# Side chains at the interface of a minibinder and an Acidilobus protein

The target comes from a putative Acidilobus signal-transduction protein containing cAMP-binding and CBS domains.

Target sequence: MKASQLLEYSEPIYVHPSTTIADVARLMLDMKADVVLVKSGSKVLGIVTEHDIVRALATGLSPESEVSRIMSTNLVVAKKDEPLTSVVNKMLESNIRHIPIVTDKGDIIGVLNIKDVVRAFAAFSAWP

Starting sequence of the 88-residue binder: NPPSEEGLSPEEKAELRQAEIEYMFLLITLLGAILLQWDSPEIKRKVRAFQVEARAKGRAQADEVFNEFFKFFRELEPLLRNAKEPAQ

Structure prediction before any mutation:
């Protein structure tokens, strides 16, 4: 069973590294998204979750601070053909809840959230 | 990808089935480990209770374990919506 078989992908949401934390939070609300990718030109620089936004504000960062100050730059990814167990193990080992899914060419086609896996399995009615 | 099961011998079908069973038990184990990190005593209790039952039934009752696994996720899904993600 592969990660791509259990999940619906949406286009990744991208922001510029100079985008403010406040503007990222507003975009997340408007798009009903819990994660964004930070990109400059064609290069993906990092990832930011709702939890990262909450933590930044709770620890006293100004909402006008650039999102690049809070993004995770050690970007762990998984391939679309990768077995789901391998992908979940990467998430566990890296202590991440969101992992970008990439093609062989390196194009990001979506971001897997552990909640999406739960939602997908909740929809199953029976084992074949 | 291998072809459909129509071209497989009984022995090959049994090997594919066993591989699928091992894959699903590994997945249950890994997802359980992640969910135990959630900041919710109720989620932790439910995950631990499921793990005990899955271990007790084992691979001999794999079909029952996997159907209970999907049922367990239906119960868990609303709790995840309301619970905080790990603070780490």
């Amino acid at each position: 069973m592969k990660a791509s078989q259990l999940l619906e992908y949406s286009e990744p949401i991208y922001v510029h590294p100079s985008t403010t934390i406040a503007d990222v939070a507003r975009l997340m609300l408007d798009m009903k998204a819990d994660v964004v990718l930070v990109k400059s030109g064609s290069k993906v620089l990092g990832i930011v979750t709702e939890h990262d936004i909450v933590r930044a504000l709770a620890t006293g960062l100004s909402p006008e601070s650039e999102v690049s100050r809070i993004m995770s730059t050690n970007l762990v990814v998984a391939k679309k053909d990768e077995p789901l167990t391998s992908v979940v193990n990467k998430m566990l080992e890296s202590n991440i809840r969101h992992i970008p899914i990439v093609t062989d060419k390196g194009d990001i086609i979506g971001v897997l959230n552990i909640k999406d896996v739960v939602r997908a399995f909740a929809a199953f009615s029976a084992w074949p | 990808n291998p072809p459909s099961e129509e071209g497989l011998s009984p022995e090959e079908k049994a090997e594919l089935r066993q591989a699928e069973i091992e894959y699903m038990f590994l997945l249950i184990t890994l997802l359980g480990a992640i969910l135990l990190q959630w900041d919710s005593p109720e989620i932790k209790r439910k995950v631990r209770a499921f793990q005990v039952e899955a271990r007790a039934k084992g691979r001999a009752q794999a079909d029952e374990v996997f159907n209970e696994f999907f049922k367990f996720f239906r119960e868990l899904e609303p709790l995840l919506r309301n619970a905080k993600e790990p603070a780490q």

The site is largely helical, with a hydrophobic surface formed by target Leu84, Val88, Leu92, Ile114, Val118 and Phe121. The target's terminal loop adds Phe124 and Trp127, while its Arg97, Lys115 and Arg119 supply positive charge. The binder meets this surface with helices 1 and 3 and neighbouring loops.

However plausible, the structures and binding effects described here are computed, not measured. Each variant carries replacements in the binder and is compared with the baseline, the best design so far.

## 1. Arginine 74 to tryptophan

Changing arginine 74 to tryptophan in helix 3 makes the modelled interaction much weaker. Arg74 rests against target Ala122 and hydrogen-bonds to the backbone of target Phe124. A rigid indole may be unable to reproduce that bond, though the variant has no reliable bound structure to confirm this. The starting design remains the baseline.

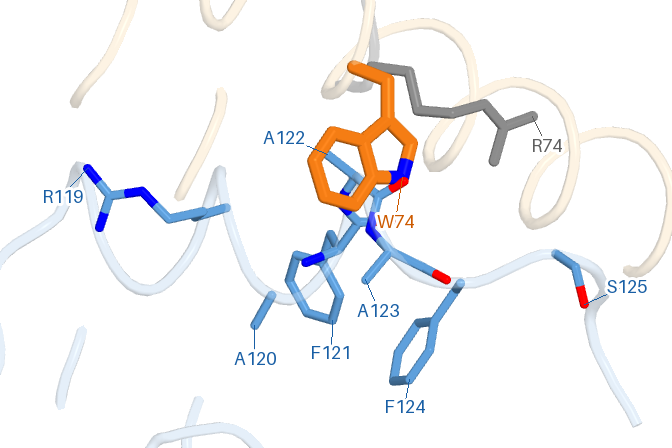
Arginine 74 (gray) to tryptophan (orange), with the variant overlaid on the earlier pose near target Ala122 and Phe124 (blue). The close-ups each come from a single predicted structure, whose polar contacts are dashed; a bond that most other predictions lack is treated as absent in the text.

## 2. Glutamate 85 to aspartate

The modelled interaction gets much stronger on changing glutamate 85 to aspartate in the binder's tail. Both acids form a salt bridge with target Lys115 and lie near the like-charged target Asp34, but the shorter one no longer packs against the lysine.

Elsewhere, binder Leu30 reaches target Leu92 and binder Ile34 reaches target Val88 and Met91, while binder Gln88 loses a backbone hydrogen bond to target Arg55. The shorter side chain may let helix 1 settle more closely onto the hydrophobic surface. This variant becomes the baseline.

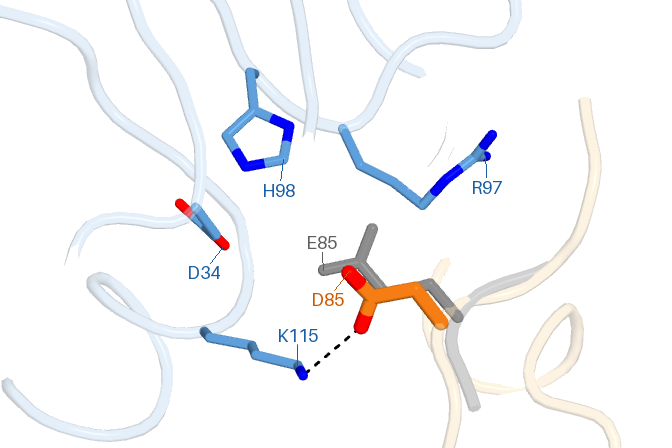
Glutamate 85 to aspartate, with target Asp34, Arg97, His98 and Lys115.

## 3. Tyrosine 23 to glutamate, phenylalanine 73 to methionine

Together, tyrosine 23 to glutamate and phenylalanine 73 to methionine make the modelled interaction stronger. In helix 1, Glu23 keeps only the contact with target Thr85, giving up tyrosine's packing against target Met1 and Trp127 and its hydrogen bonds to the target backbone. In helix 3, Met73 covers target Val118, Phe121 and Ala122, as the ring did.

Binder Arg17 gains contacts with target Trp127 and Pro128, and binder Met24 with target Phe121, although binder Leu30 and Leu31 lose some packing. The interface may fit better overall, but neither replacement can be credited alone. Both enter the baseline.

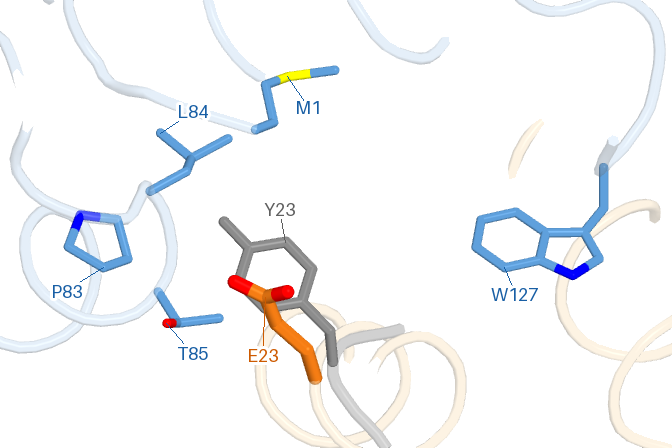
Tyrosine 23 to glutamate, with target Met1, Leu84, Thr85 and Trp127.

## 4. Asparagine 1 to histidine

Changing asparagine 1 to histidine leaves the modelled interaction about the same. At the binder's N-terminus, Asn1 only grazes target Lys2 and His1 finds no lasting partner, so little seems to be at stake. The baseline keeps Asn1.

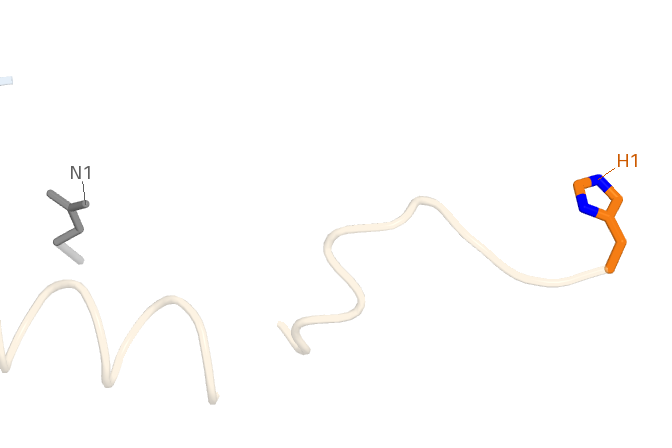
Asparagine 1 to histidine, with the old binder overlaid on the new pose and no target residue near enough to draw.

## 5. Leucine 27 to tyrosine

With leucine 27 changed to tyrosine in helix 1, the modelled interaction holds steady. Both residues touch target Leu84, Thr85 and Phe121. Tyrosine adds a hydrogen bond to the Thr85 backbone but loses contact with target Val88. A hydroxyl must shed water to make such a bond, which may limit the gain. Leu27 stays.

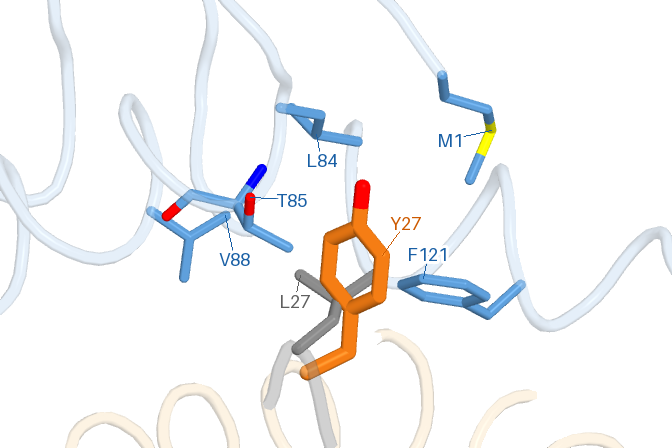
Leucine 27 to tyrosine, among target Leu84, Thr85, Val88 and Phe121.

## 6. Glutamate 20 to methionine, alanine 54 to methionine

Pairing glutamate 20 to methionine with alanine 54 to methionine has little effect on the modelled interaction. Position 20 in helix 1 merely brushes target Trp127 either way, and position 54 in helix 2 makes no persistent target contact. The added hydrophobic surface apparently goes unused, and the baseline stands.

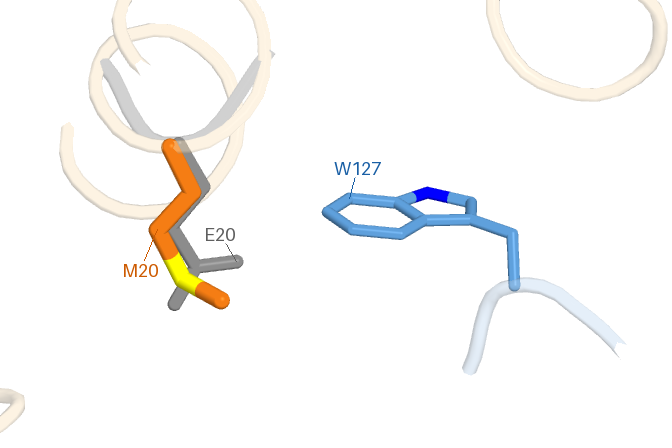
Glutamate 20 to methionine, beside target Trp127.

## 7. Methionine 24 to glutamate, leucine 31 to tyrosine

This variant changes methionine 24 to glutamate and leucine 31 to tyrosine, and the modelled interaction gets much weaker. In the baseline's helix 1, Met24 lies against target Phe121 and Trp127, and Leu31 against target Ile114. The variant cannot be placed on the target with confidence. A charge buried among aromatic rings, crowding at position 31, or both could be responsible. Neither replacement is kept.

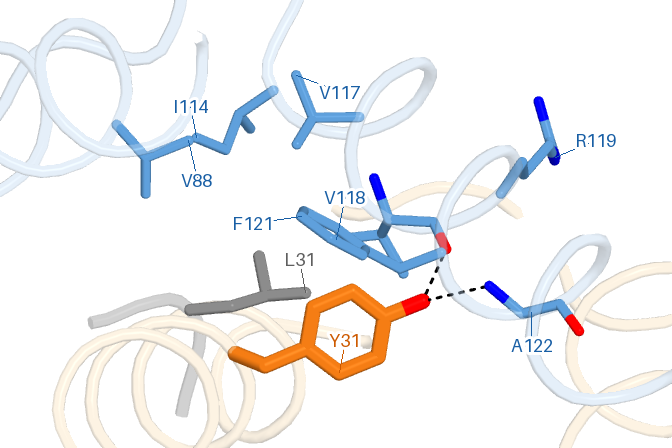
Leucine 31 to tyrosine, with target Val88, Ile114, Val117, Val118 and Phe121.

## 8. Leucine 80 to glutamate

A much weaker modelled interaction follows from changing leucine 80 to glutamate in helix 3. Leu80 packs against target Lys115 and Val118, and its backbone hydrogen-bonds to that lysine. Glu80 retains only the lysine packing, and binder Trp38 loses contact with target Ile114. Even beside a positive charge, nonpolar coverage seems more valuable here than an acid. Leu80 is retained.

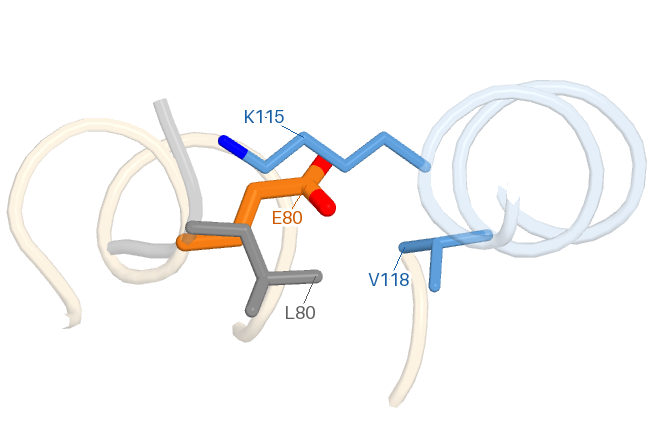
Leucine 80 to glutamate, beside target Lys115 and Val118.

## 9. Alanine 33 to glutamate, phenylalanine 70 to tyrosine

Changing alanine 33 to glutamate and phenylalanine 70 to tyrosine leaves the modelled interaction essentially unchanged. Position 33 in helix 1 still touches target Leu92, and the ring at position 70 in helix 3 still meets target Phe121, Phe124, Ala126 and Trp127. The preserved packing may explain why the polar groups are tolerated. Neither is carried forward.

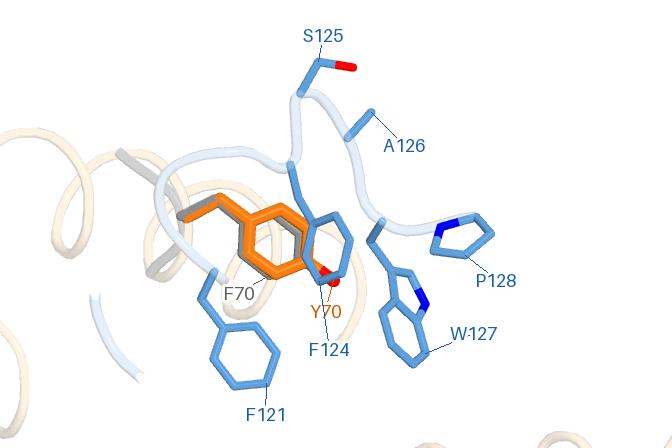
Phenylalanine 70 to tyrosine, with target Phe121, Phe124, Ala126 and Trp127.

## 10. Methionine 24 to tryptophan

On changing methionine 24 to tryptophan, the modelled interaction stays about level. The indole keeps methionine's contacts with target Phe121 and Trp127 and also reaches target Met1. There appears to be room for a larger hydrophobic residue, but the extra contact brings no predicted advantage, so Met24 stays.

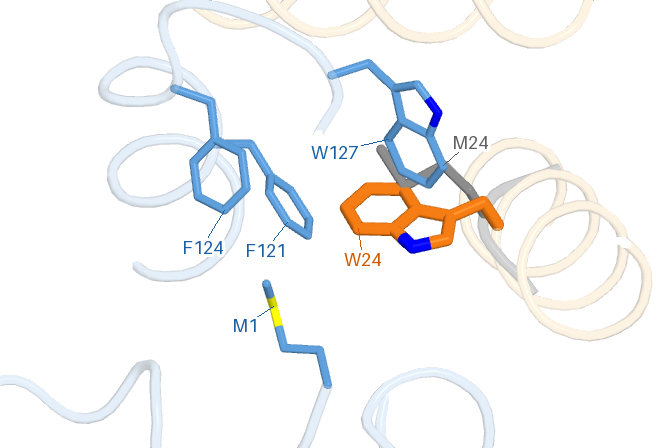
Methionine 24 to tryptophan, with target Met1, Phe121, Phe124 and Trp127.

## 11. Leucine 31 to phenylalanine

The replacement of leucine 31 by phenylalanine makes the modelled interaction much weaker. Leucine touches target Ile114, whereas the ring also reaches target Val117 and Val118, so the contacts alone do not explain the loss. The space may be too tight for a rigid ring, which would also fit the tyrosine in variant 7. The baseline keeps Leu31.

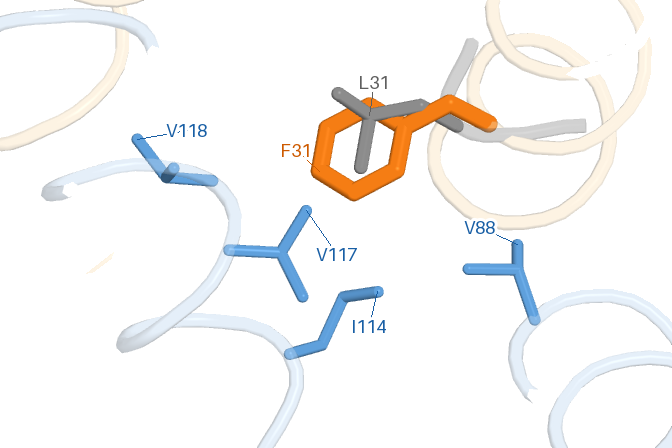
Leucine 31 to phenylalanine, among target Val88, Ile114, Val117 and Val118.

## 12. Asparagine 1 to glutamate, proline 86 to leucine

With asparagine 1 changed to glutamate and proline 86 to leucine, the modelled interaction hardly moves. Glu1 skims target Lys2, as asparagine did, and also target Gln5. Either residue at position 86 only brushes target His51. These terminal loop positions seem too peripheral to matter much, and the baseline is unchanged.

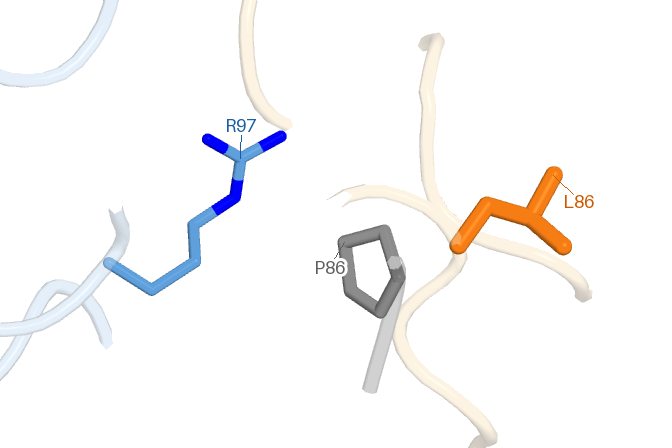
Proline 86 to leucine, near target Arg97.

## 13. Leucine 30 to serine, alanine 33 to phenylalanine

Combining leucine 30 to serine with alanine 33 to phenylalanine gives a modelled interaction of similar strength. In helix 1, Ser30 touches target Val88 instead of Thr85 and Asn89, while Phe33 keeps alanine's contact with target Leu92. Binder Gln37 gains a hydrogen bond to target Asn95, but other helix 1 packing is lost. Gains and losses may cancel, and the pair is not adopted.

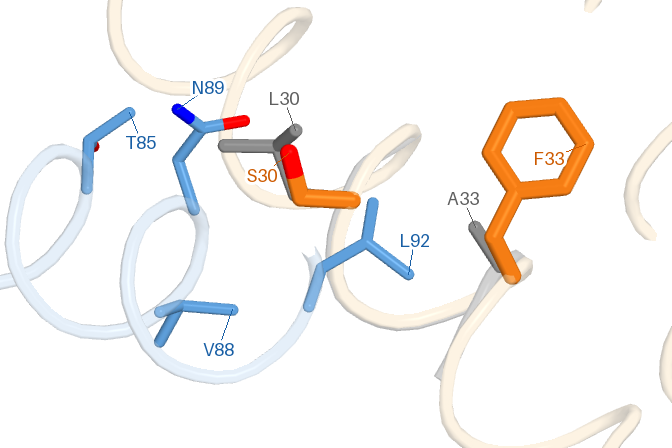
Leucine 30 to serine and alanine 33 to phenylalanine, with target Thr85, Val88, Asn89 and Leu92.

## 14. Phenylalanine 70 to lysine, methionine 73 to leucine

When phenylalanine 70 goes to lysine and methionine 73 to leucine, the modelled interaction gets weaker. Leu73 preserves methionine's contacts, but Lys70 makes only glancing contact with target Phe121 and Phe124 and loses target Ala126 and Trp127. Lost aromatic packing is the likelier cause, though this variant does not isolate it. The baseline stands.

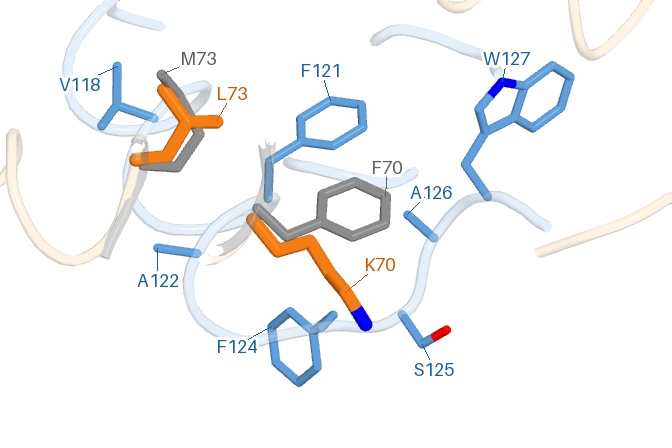
Phenylalanine 70 to lysine and methionine 73 to leucine, with target Val118, Phe121, Phe124 and Trp127.

## 15. Phenylalanine 70 to methionine

On its own, phenylalanine 70 to methionine makes the modelled interaction weaker. Met70 still touches target Phe124, Ala126 and Trp127 but misses Phe121, and binder Arg17 loses its hold on the target's last residues. Since tyrosine is tolerated in variant 9, this position seems to favor a ring over hydrophobicity alone. Phe70 stays.

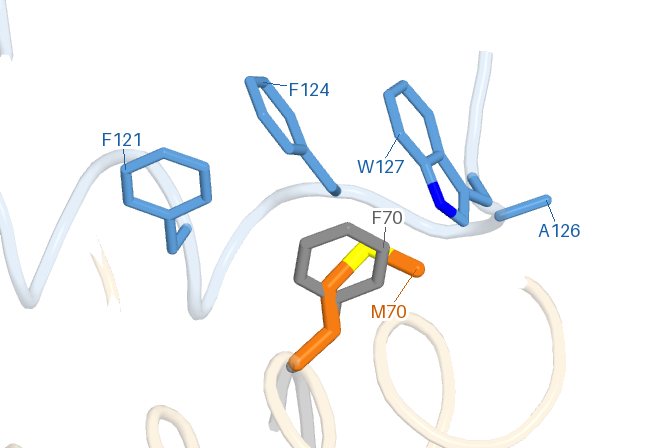
Phenylalanine 70 to methionine, with target Phe121, Phe124, Ala126 and Trp127.

## 16. Leucine 26 to isoleucine, aspartate 63 to leucine

Changing leucine 26 to isoleucine and aspartate 63 to leucine makes no clear difference to the modelled interaction. Position 26 in helix 1 still meets target Thr85, and position 63 in helix 3 still meets target Trp127. These contacts appear to accept either side chain, and neither replacement is kept.

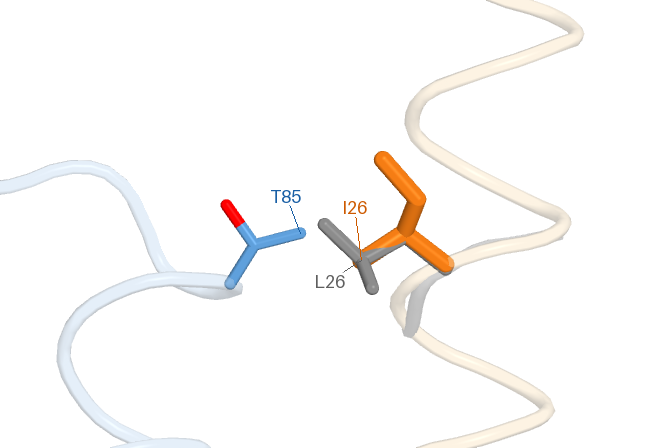
Leucine 26 to isoleucine, beside target Thr85.

## What the target wants from a binder

The best design is variant 3, which carries Glu23, Met73 and Asp85. Its modelled interaction is much stronger than that of the starting design, and its interface is predicted with confidence.

Final sequence: NPPSEEGLSPEEKAELRQAEIEEMFLLITLLGAILLQWDSPEIKRKVRAFQVEARAKGRAQADEVFNEFFKFMRELEPLLRNAKDPAQ

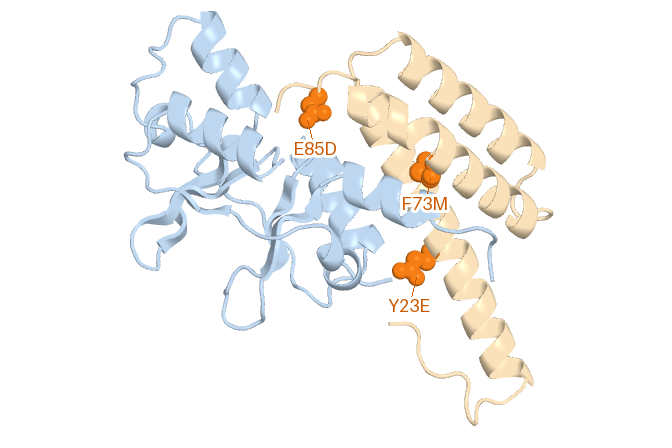
The final complex, with the target pale blue, the binder pale orange and side chains that differ from the start as orange spheres.

The predictions favor a well-fitted hydrophobic face on helix 1, where binder Met24, Leu27, Leu31 and Ile34 cover the surface around target Val88, Ile114 and Phe121. Binder positions 24 and 27 accept aromatic residues without benefit, whereas position 31 prefers leucine.

On helix 3, they favor an aromatic ring at 70 facing the target's aromatic cluster, arginine at 74 to reach the backbone of target Phe124, and leucine at 80 against target Lys115 and Val118. In the binder's tail, aspartate is preferred to glutamate at 85. Binder Glu23 and Met73 are supported only as a pair.

The predictions argue against rings at binder position 31, tryptophan at 74, glutamate at 80 and loss of the ring at 70. Glutamate at 24 is suspect but untested alone. The replacements tried at peripheral positions 1, 20, 54 and 86 offer no predicted gain.